Reshaping a minibinder for methylmalonyl-CoA epimerase

The surface this binder covers on a bacterial methylmalonyl-CoA epimerase is a stretch of strands and loops bordered by helices, where hydrophobic side chains lie among charged ones. All structures and binding effects here are computed, with none measured.

The target sequence: MFKGIDHVSIAVENLEEAVALYVERFGACIKHREFIEKDGVEVATVDIGGMCIELVEGKRSDSPIRKFVEKRGPGIHHIAFEVDDIEAALASLEAASIQLIDKKPRAGKEGSLVAFVHPASTQKILYEIVQKNPTAR

The starting binder, 63 residues long: GNYTDEEVKEIFEDRGKDEAAELVQVQIDFGILTLETAKRIAKEFGEPKLEKALDEQIKRENQ

Predicted complex (target, then binder):
């Protein structure tokens, strides 16, 4: 059901400084960069050994990422697990008494489906569940 | 990610008002939503108890 970590998202104060650190010191390769208008965030996705790290900077004052960094400082925002069937995964988690933020999947990037798990059941770590190919059957 | 209008409506469905308010607060605390965004969405969907609670919180934080 759970296939592994799809990505780790890290909120940063300065995206260019973070990208430089990962590329120059950790040997990461840049896979993708984008601006997400609704959240007012710039995202740089880097790859280290087949593992994706999303470096995220809130560019607008109303960005939830900017508010997160202002309140808590930079750091891991969430860890995402890839699953084959997100509805089955959410049902399994609920059956195990794991609280959910999203009881139903919602649209993610590139046609994916996503859902956040409630951090109260997961040591106050925000987890995201991702299904990348929801209609591939 | 982003929340659509339907996704915001889902926050309130099948939940008590205290649970819904807690859930919005969790999303704010973990950098998923802001207070301002949550208030706009609650107003747009006609959720007056949640909107009132968010208004009170915004007033406290603007001290």
């Amino acid at each position: 059901m759970f296939k592994g970590i799809d990505h780790v998202s890290i909120a940063v104060e300065n995206l260019e400084e973070a990208v430089a650190l990962y590329v120059e010191r950790f040997g990461a390769c840049i896979k993708h960069r984008e601006f997400i208008e609704k959240d007012g965030v710039e995202v740089a996705t880097v790859d280290i050994g087949g593992m994706c790290i999303e470096l995220v900077e809130g560019k607008r004052s109303d960005s939830p990422i900017r508010k997160f960094v202002e309140k808590r400082g930079p750091g891991i925002h969430h860890i995402a697990f890839e699953v084959d069937d997100i509805e089955a995964a959410l049902a399994s988690l609920e059956a195990a008494s794991i609280q959910l933020i999203d009881k139903k999947p919602r649209a993610g990037k590139e046609g994916s489906l996503v859902a956040f798990v409630h951090p109260a059941s997961t040591q106050k770590i925000l987890y995201e569940i991702v299904q990348k190919n929801p209609t591939a059957r | 990610g982003n929340y659509t209008d339907e996704e915001v409506k889902e926050i309130f469905e099948d939940r008590g008002k205290d649970e819904a308010a807690e859930l919005v607060q969790v999303q704010i605390d973990f950098g998923i939503l802001t207070l301002e965004t949550a208030k706009r969405i609650a107003k747009e969907f006609g959720e007056p108890k949640l909107e009132k609670a968010l208004d009170e919180q915004i007033k406290r934080e603007n001290q």

Each round edits the binder and compares the result with the working design, the best version so far.

The first round changes leucine 23 to phenylalanine in the binder's second helix, where the leucine rests on the target's Ile101. Is the variant a better binder? No, it is predicted to be poorer. No reliable bound arrangement emerges, perhaps because a rigid ring fits badly in the leucine's space.

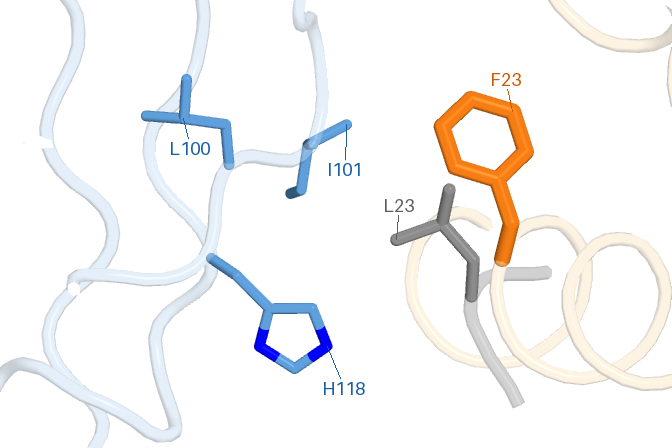
Leucine 23 to phenylalanine near the target's Leu100, Ile101 and His118, with the old side chain gray, the new one orange and target residues blue. In every panel, a dashed line is a polar contact in that particular model; the text follows the consensus of the predictions, so the two can differ.

Further along that helix, Phe30 lies against the target's Pro119, Lys124 and Leu126, and its backbone hydrogen-bonds to the target's His77. Can changing phenylalanine 30 to aspartate out-bind the working design? No, it falls far short in the prediction, and its placement is uncertain. A small, charged group probably cannot replace a ring on this largely nonpolar patch.

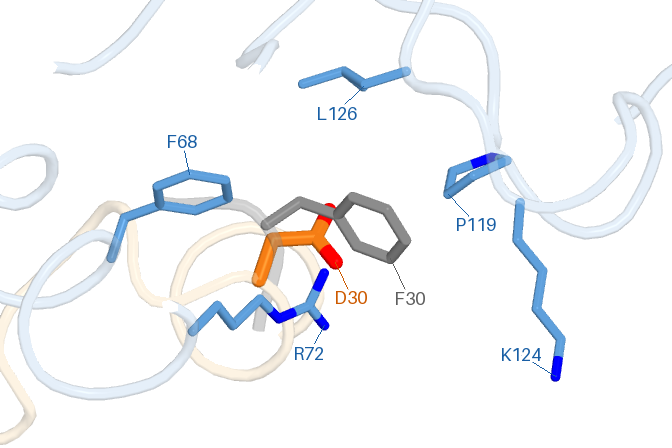
Phenylalanine 30 to aspartate, overlaid on the earlier pose, near the target's Pro119, Lys124 and Leu126.

The binder's Gly31, in the following loop, also makes a backbone hydrogen bond to the target's His77. Can we change glycine 31 to phenylalanine without losing binding? No, predicted binding drops sharply, with no dependable pose. The loop may need glycine's backbone freedom, or lack room for a ring.

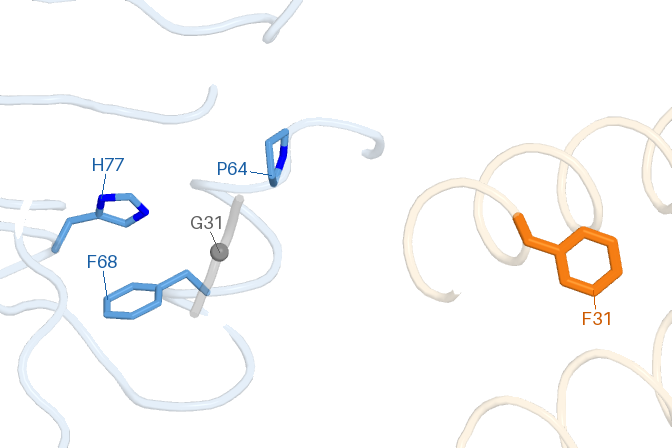
Glycine 31 to phenylalanine, overlaid on the earlier pose, near the target's Pro64, Phe68 and His77.

This round pairs two loop edits, tyrosine 3 to phenylalanine and arginine 15 to glutamate. The tyrosine hydrogen-bonds to the target's Asp102 and leans on its Arg106. The arginine hydrogen-bonds to the target's backbone at Leu100 and Ile101 and touches its Lys103, despite their like charges. Is the pair likely to make the binder stickier? No, it is predicted to be less sticky, and the complex is poorly defined. Both edits remove hydrogen-bond donors, but their effects cannot be separated.

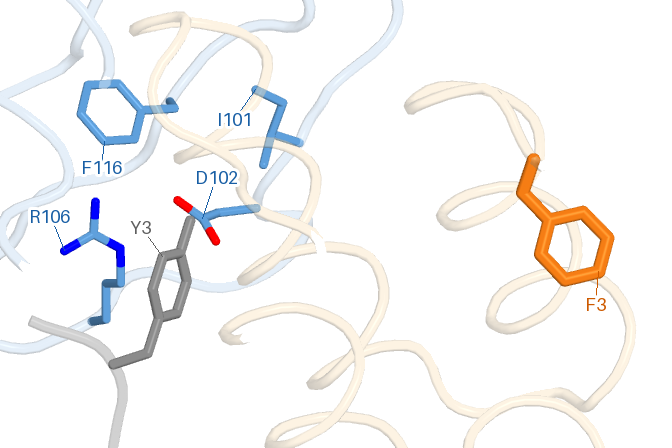
Tyrosine 3 to phenylalanine, overlaid on the earlier pose, near the target's Asp102, Arg106 and Phe116.

Now take arginine 15 to glutamine alone, at the same contact with the target's backbone and Lys103. Is it true that this would impair recognition? True, modelled recognition suffers, and no convincing pose is found. Glutamine can donate hydrogen bonds, but may lack the reach and charge that suit arginine to those backbone carbonyls.

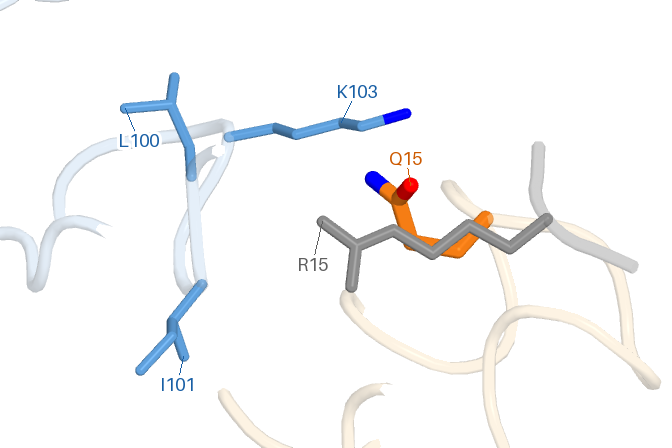
Arginine 15 to glutamine, overlaid on the earlier pose, near the target's Leu100, Ile101 and Lys103.

In the binder's second helix, Gln27 sits against the target's Ile101. Does changing glutamine 27 to tyrosine make the design bind less well? Yes, less well by prediction. With no trustworthy pose to inspect, we can only suspect that the ring is too bulky.

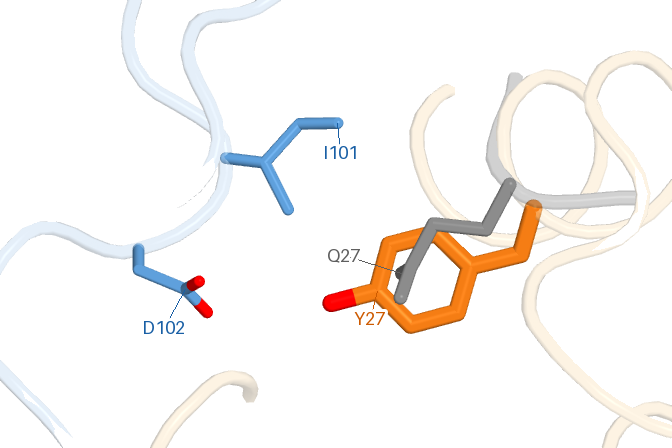
Glutamine 27 to tyrosine near the target's Ile101 and Asp102.

The next round combines isoleucine 32 to methionine with threonine 34 to valine. These loop residues touch the target's Phe116 and Pro64, respectively. Is this version the better binder? No, it is computed to be much poorer, with no settled position on the target. Methionine's flexibility or the loss of threonine's hydroxyl could be responsible, but neither is isolated.

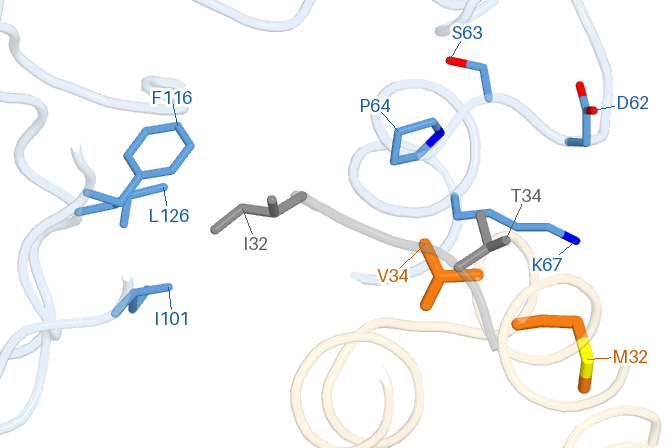
Isoleucine 32 to methionine and threonine 34 to valine, overlaid on the earlier pose, near the target's Pro64, Phe116 and Leu126.

The binder's Ala21, in the second helix, has no consistent contact with the target. Can changing alanine 21 to serine out-bind the working design? Yes, the prediction says it can, and the edit is carried forward. The serine makes no lasting contact either, so the interface does not explain the gain.

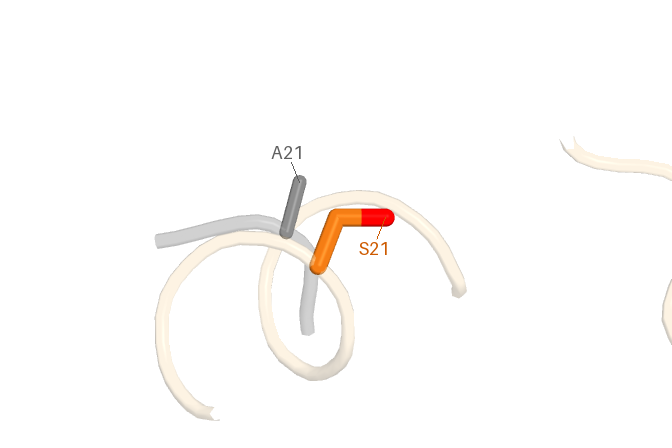
Alanine 21 to serine, with no target residue near enough to draw.

In this new working design, Ile32 nestles against the target's Phe116 and Leu126. Can we change isoleucine 32 to leucine without losing binding? Yes, binding is expected to improve, and the edit is kept. Leucine touches the same partners, and its shifted branch may fit them better. The gain comes even though the binder's Gln27 loosens from the target's Ile101, its Asp29 loses a salt bridge to the target's Lys71, and its Gly31 loses the hydrogen bond.

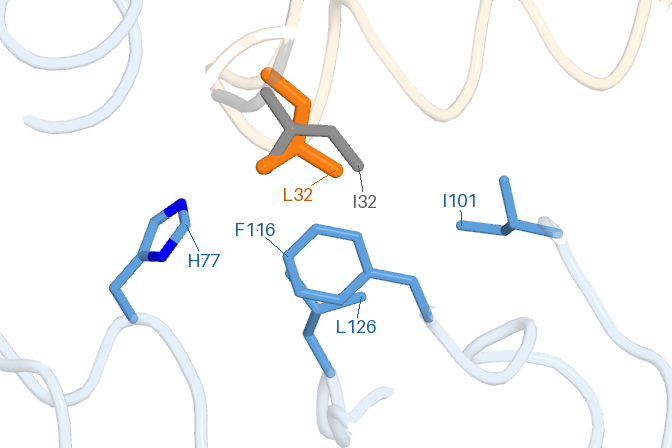
Isoleucine 32 to leucine near the target's His77, Phe116 and Leu126.

Next come glutamate 10 to glutamine, in the first helix, and glutamine 27 to leucine. The old residues only graze the target's Lys104 and Ile101, respectively. Is the pair likely to make the binder stickier? Yes, it is predicted to be stickier, and both edits join the working design. Gln10 stays peripheral, while Leu27 settles onto the target's Ile101. The binder's Tyr3, Asp14 and Leu23 gain contacts with the target's Arg106, Lys103 and His118, respectively, while its Val26 and Leu32 lose some packing. A compact hydrophobic match at position 27 is a plausible reason, though neither edit can take sole credit.

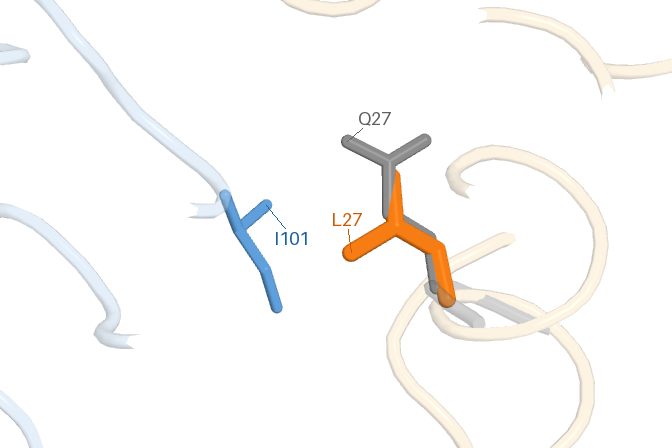
Glutamine 27 to leucine beside the target's Ile101.

At the binder's N-terminus, Gly1 just brushes the target's Asp39. Is it true that glycine 1 to serine would impair recognition? Not true, predicted recognition stays about the same, and the glycine remains. Serine does hydrogen-bond to that aspartate, but a bond at an exposed chain end probably gains little over one to water.

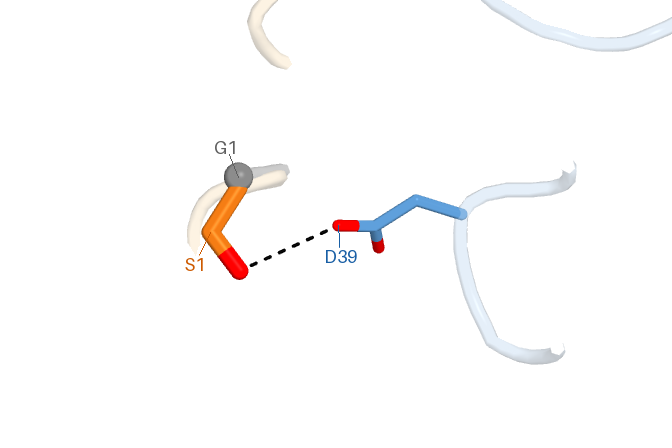
Glycine 1 to serine beside the target's Asp39.

The binder's Phe30 now rests on the target's Arg72, Pro119 and Leu126, still with its backbone bond to His77. Does changing phenylalanine 30 to tyrosine make the design bind less well? No, it is modelled to bind about as well, so phenylalanine stays. Tyrosine keeps those contacts and adds a hydrogen bond to the target's Lys124 backbone. Taken with the aspartate result, this suggests the ring does the useful work.

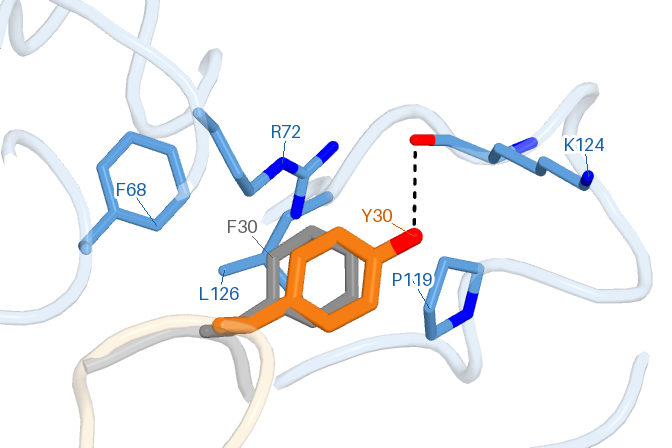
Phenylalanine 30 to tyrosine among the target's Arg72, Pro119, Lys124 and Leu126.

Consider leucine 27 to isoleucine, where the leucine presses on the target's Ile101. Is this a better binder? No, it is predicted to be poorer. Isoleucine keeps that contact and the binder's Phe30 reaches the target's Phe68, but its Asn2, Tyr3 and Asp14 lose contacts with the target's Pro64, Arg106 and Lys103, respectively. Branching next to the backbone suits a helix less well and may shift the binder's seating.

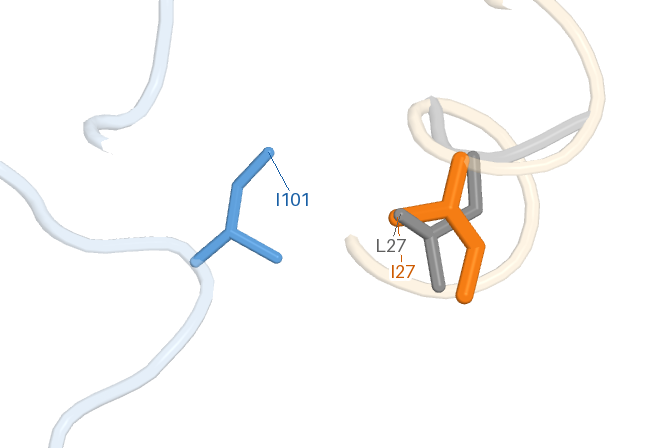
Leucine 27 to isoleucine beside the target's Ile101.

The binder's Leu32 now lies against the target's His77 and Phe116. Can changing leucine 32 to phenylalanine out-bind the working design? No, computed binding falls far short. The ring keeps both partners and adds the target's Leu126, while the binder's N-terminal loop trades the target's Asp39 and Pro64 for backbone bonds to Lys38 and Arg106. The larger side chain probably forces a less favorable fit.

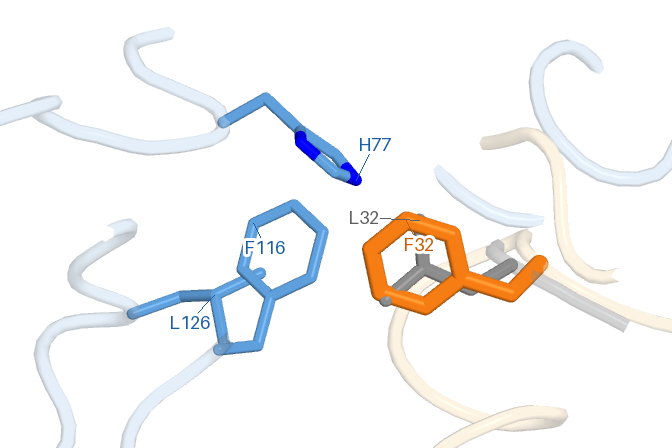
Leucine 32 to phenylalanine near the target's His77, Phe116 and Leu126.

In the working design, Arg15 hydrogen-bonds to the target's Ile101 backbone and lies along its Lys103. Can we change arginine 15 to methionine without losing binding? No, binding is expected to drop. Methionine still touches the lysine, but the hydrogen bond disappears and the binder's Asp14 stops packing on that lysine. The lost bond seems to outweigh any relief from charge repulsion.

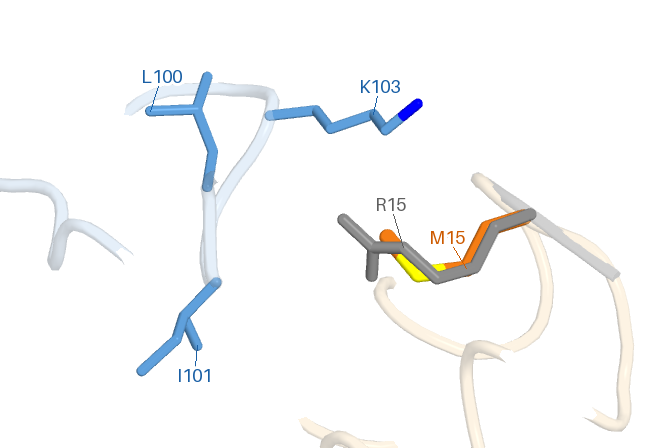
Arginine 15 to methionine near the target's Leu100, Ile101 and Lys103.

Is changing arginine 15 to leucine, at that same spot beside the target's Ile101 and Lys103, likely to make the binder stickier? No, it is predicted to be far less sticky. Leucine offers no side-chain hydrogen bond and hardly reaches the lysine, from which the binder's Asp14 again slips. Both length and hydrogen bonding appear to matter here.

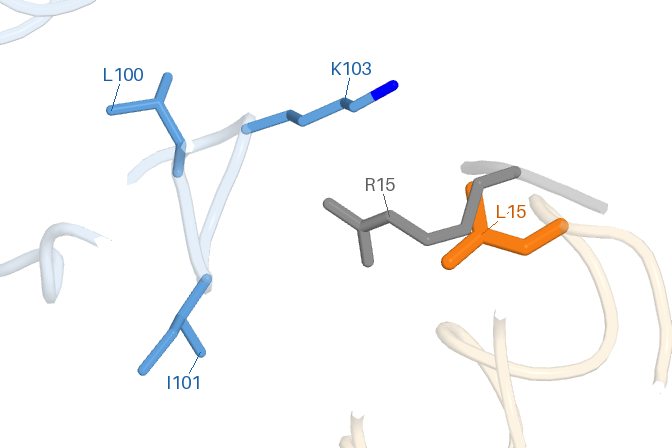
Arginine 15 to leucine near the target's Leu100, Ile101 and Lys103.

The best design overall carries glutamate 10 to glutamine, alanine 21 to serine, glutamine 27 to leucine and isoleucine 32 to leucine. It is predicted to bind far better than the start, with a confidently modelled interface.

Its sequence: GNYTDEEVKQIFEDRGKDEASELVQVLIDFGLLTLETAKRIAKEFGEPKLEKALDEQIKRENQ

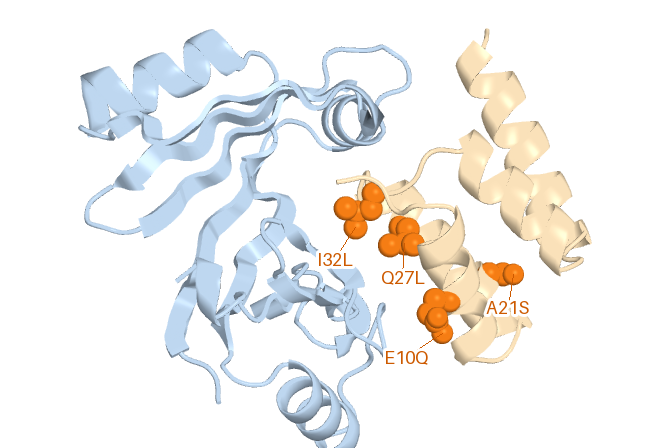
The whole final complex, with the target pale blue, the binder pale orange and the side chains that differ from the start as orange spheres.

The predictions favor a closely fitted hydrophobic center: leucines at binder positions 23 and 27 against the target's Ile101, phenylalanine or tyrosine at 30 over its Pro119 and Leu126, and leucine at 32 against its His77 and Phe116. They also favor glycine at 31, serine at 21 for reasons unexplained, and a long, hydrogen-bonding arginine at 15 to reach the target's backbone. Around that center, the binder's Tyr3 hydrogen-bonds to the target's Asp102 and Arg106, and its Glu7, Asp14 and Glu61 form salt bridges with the target's Arg106, Lys104 and Lys67, respectively, though none of these is tested alone.

The predictions argue against rings at binder positions 23, 27, 31 and 32, isoleucine at 27, aspartate at 30 and shorter replacements for Arg15. Extra hydrogen bonds from positions 1 and 30 bring no clear predicted gain.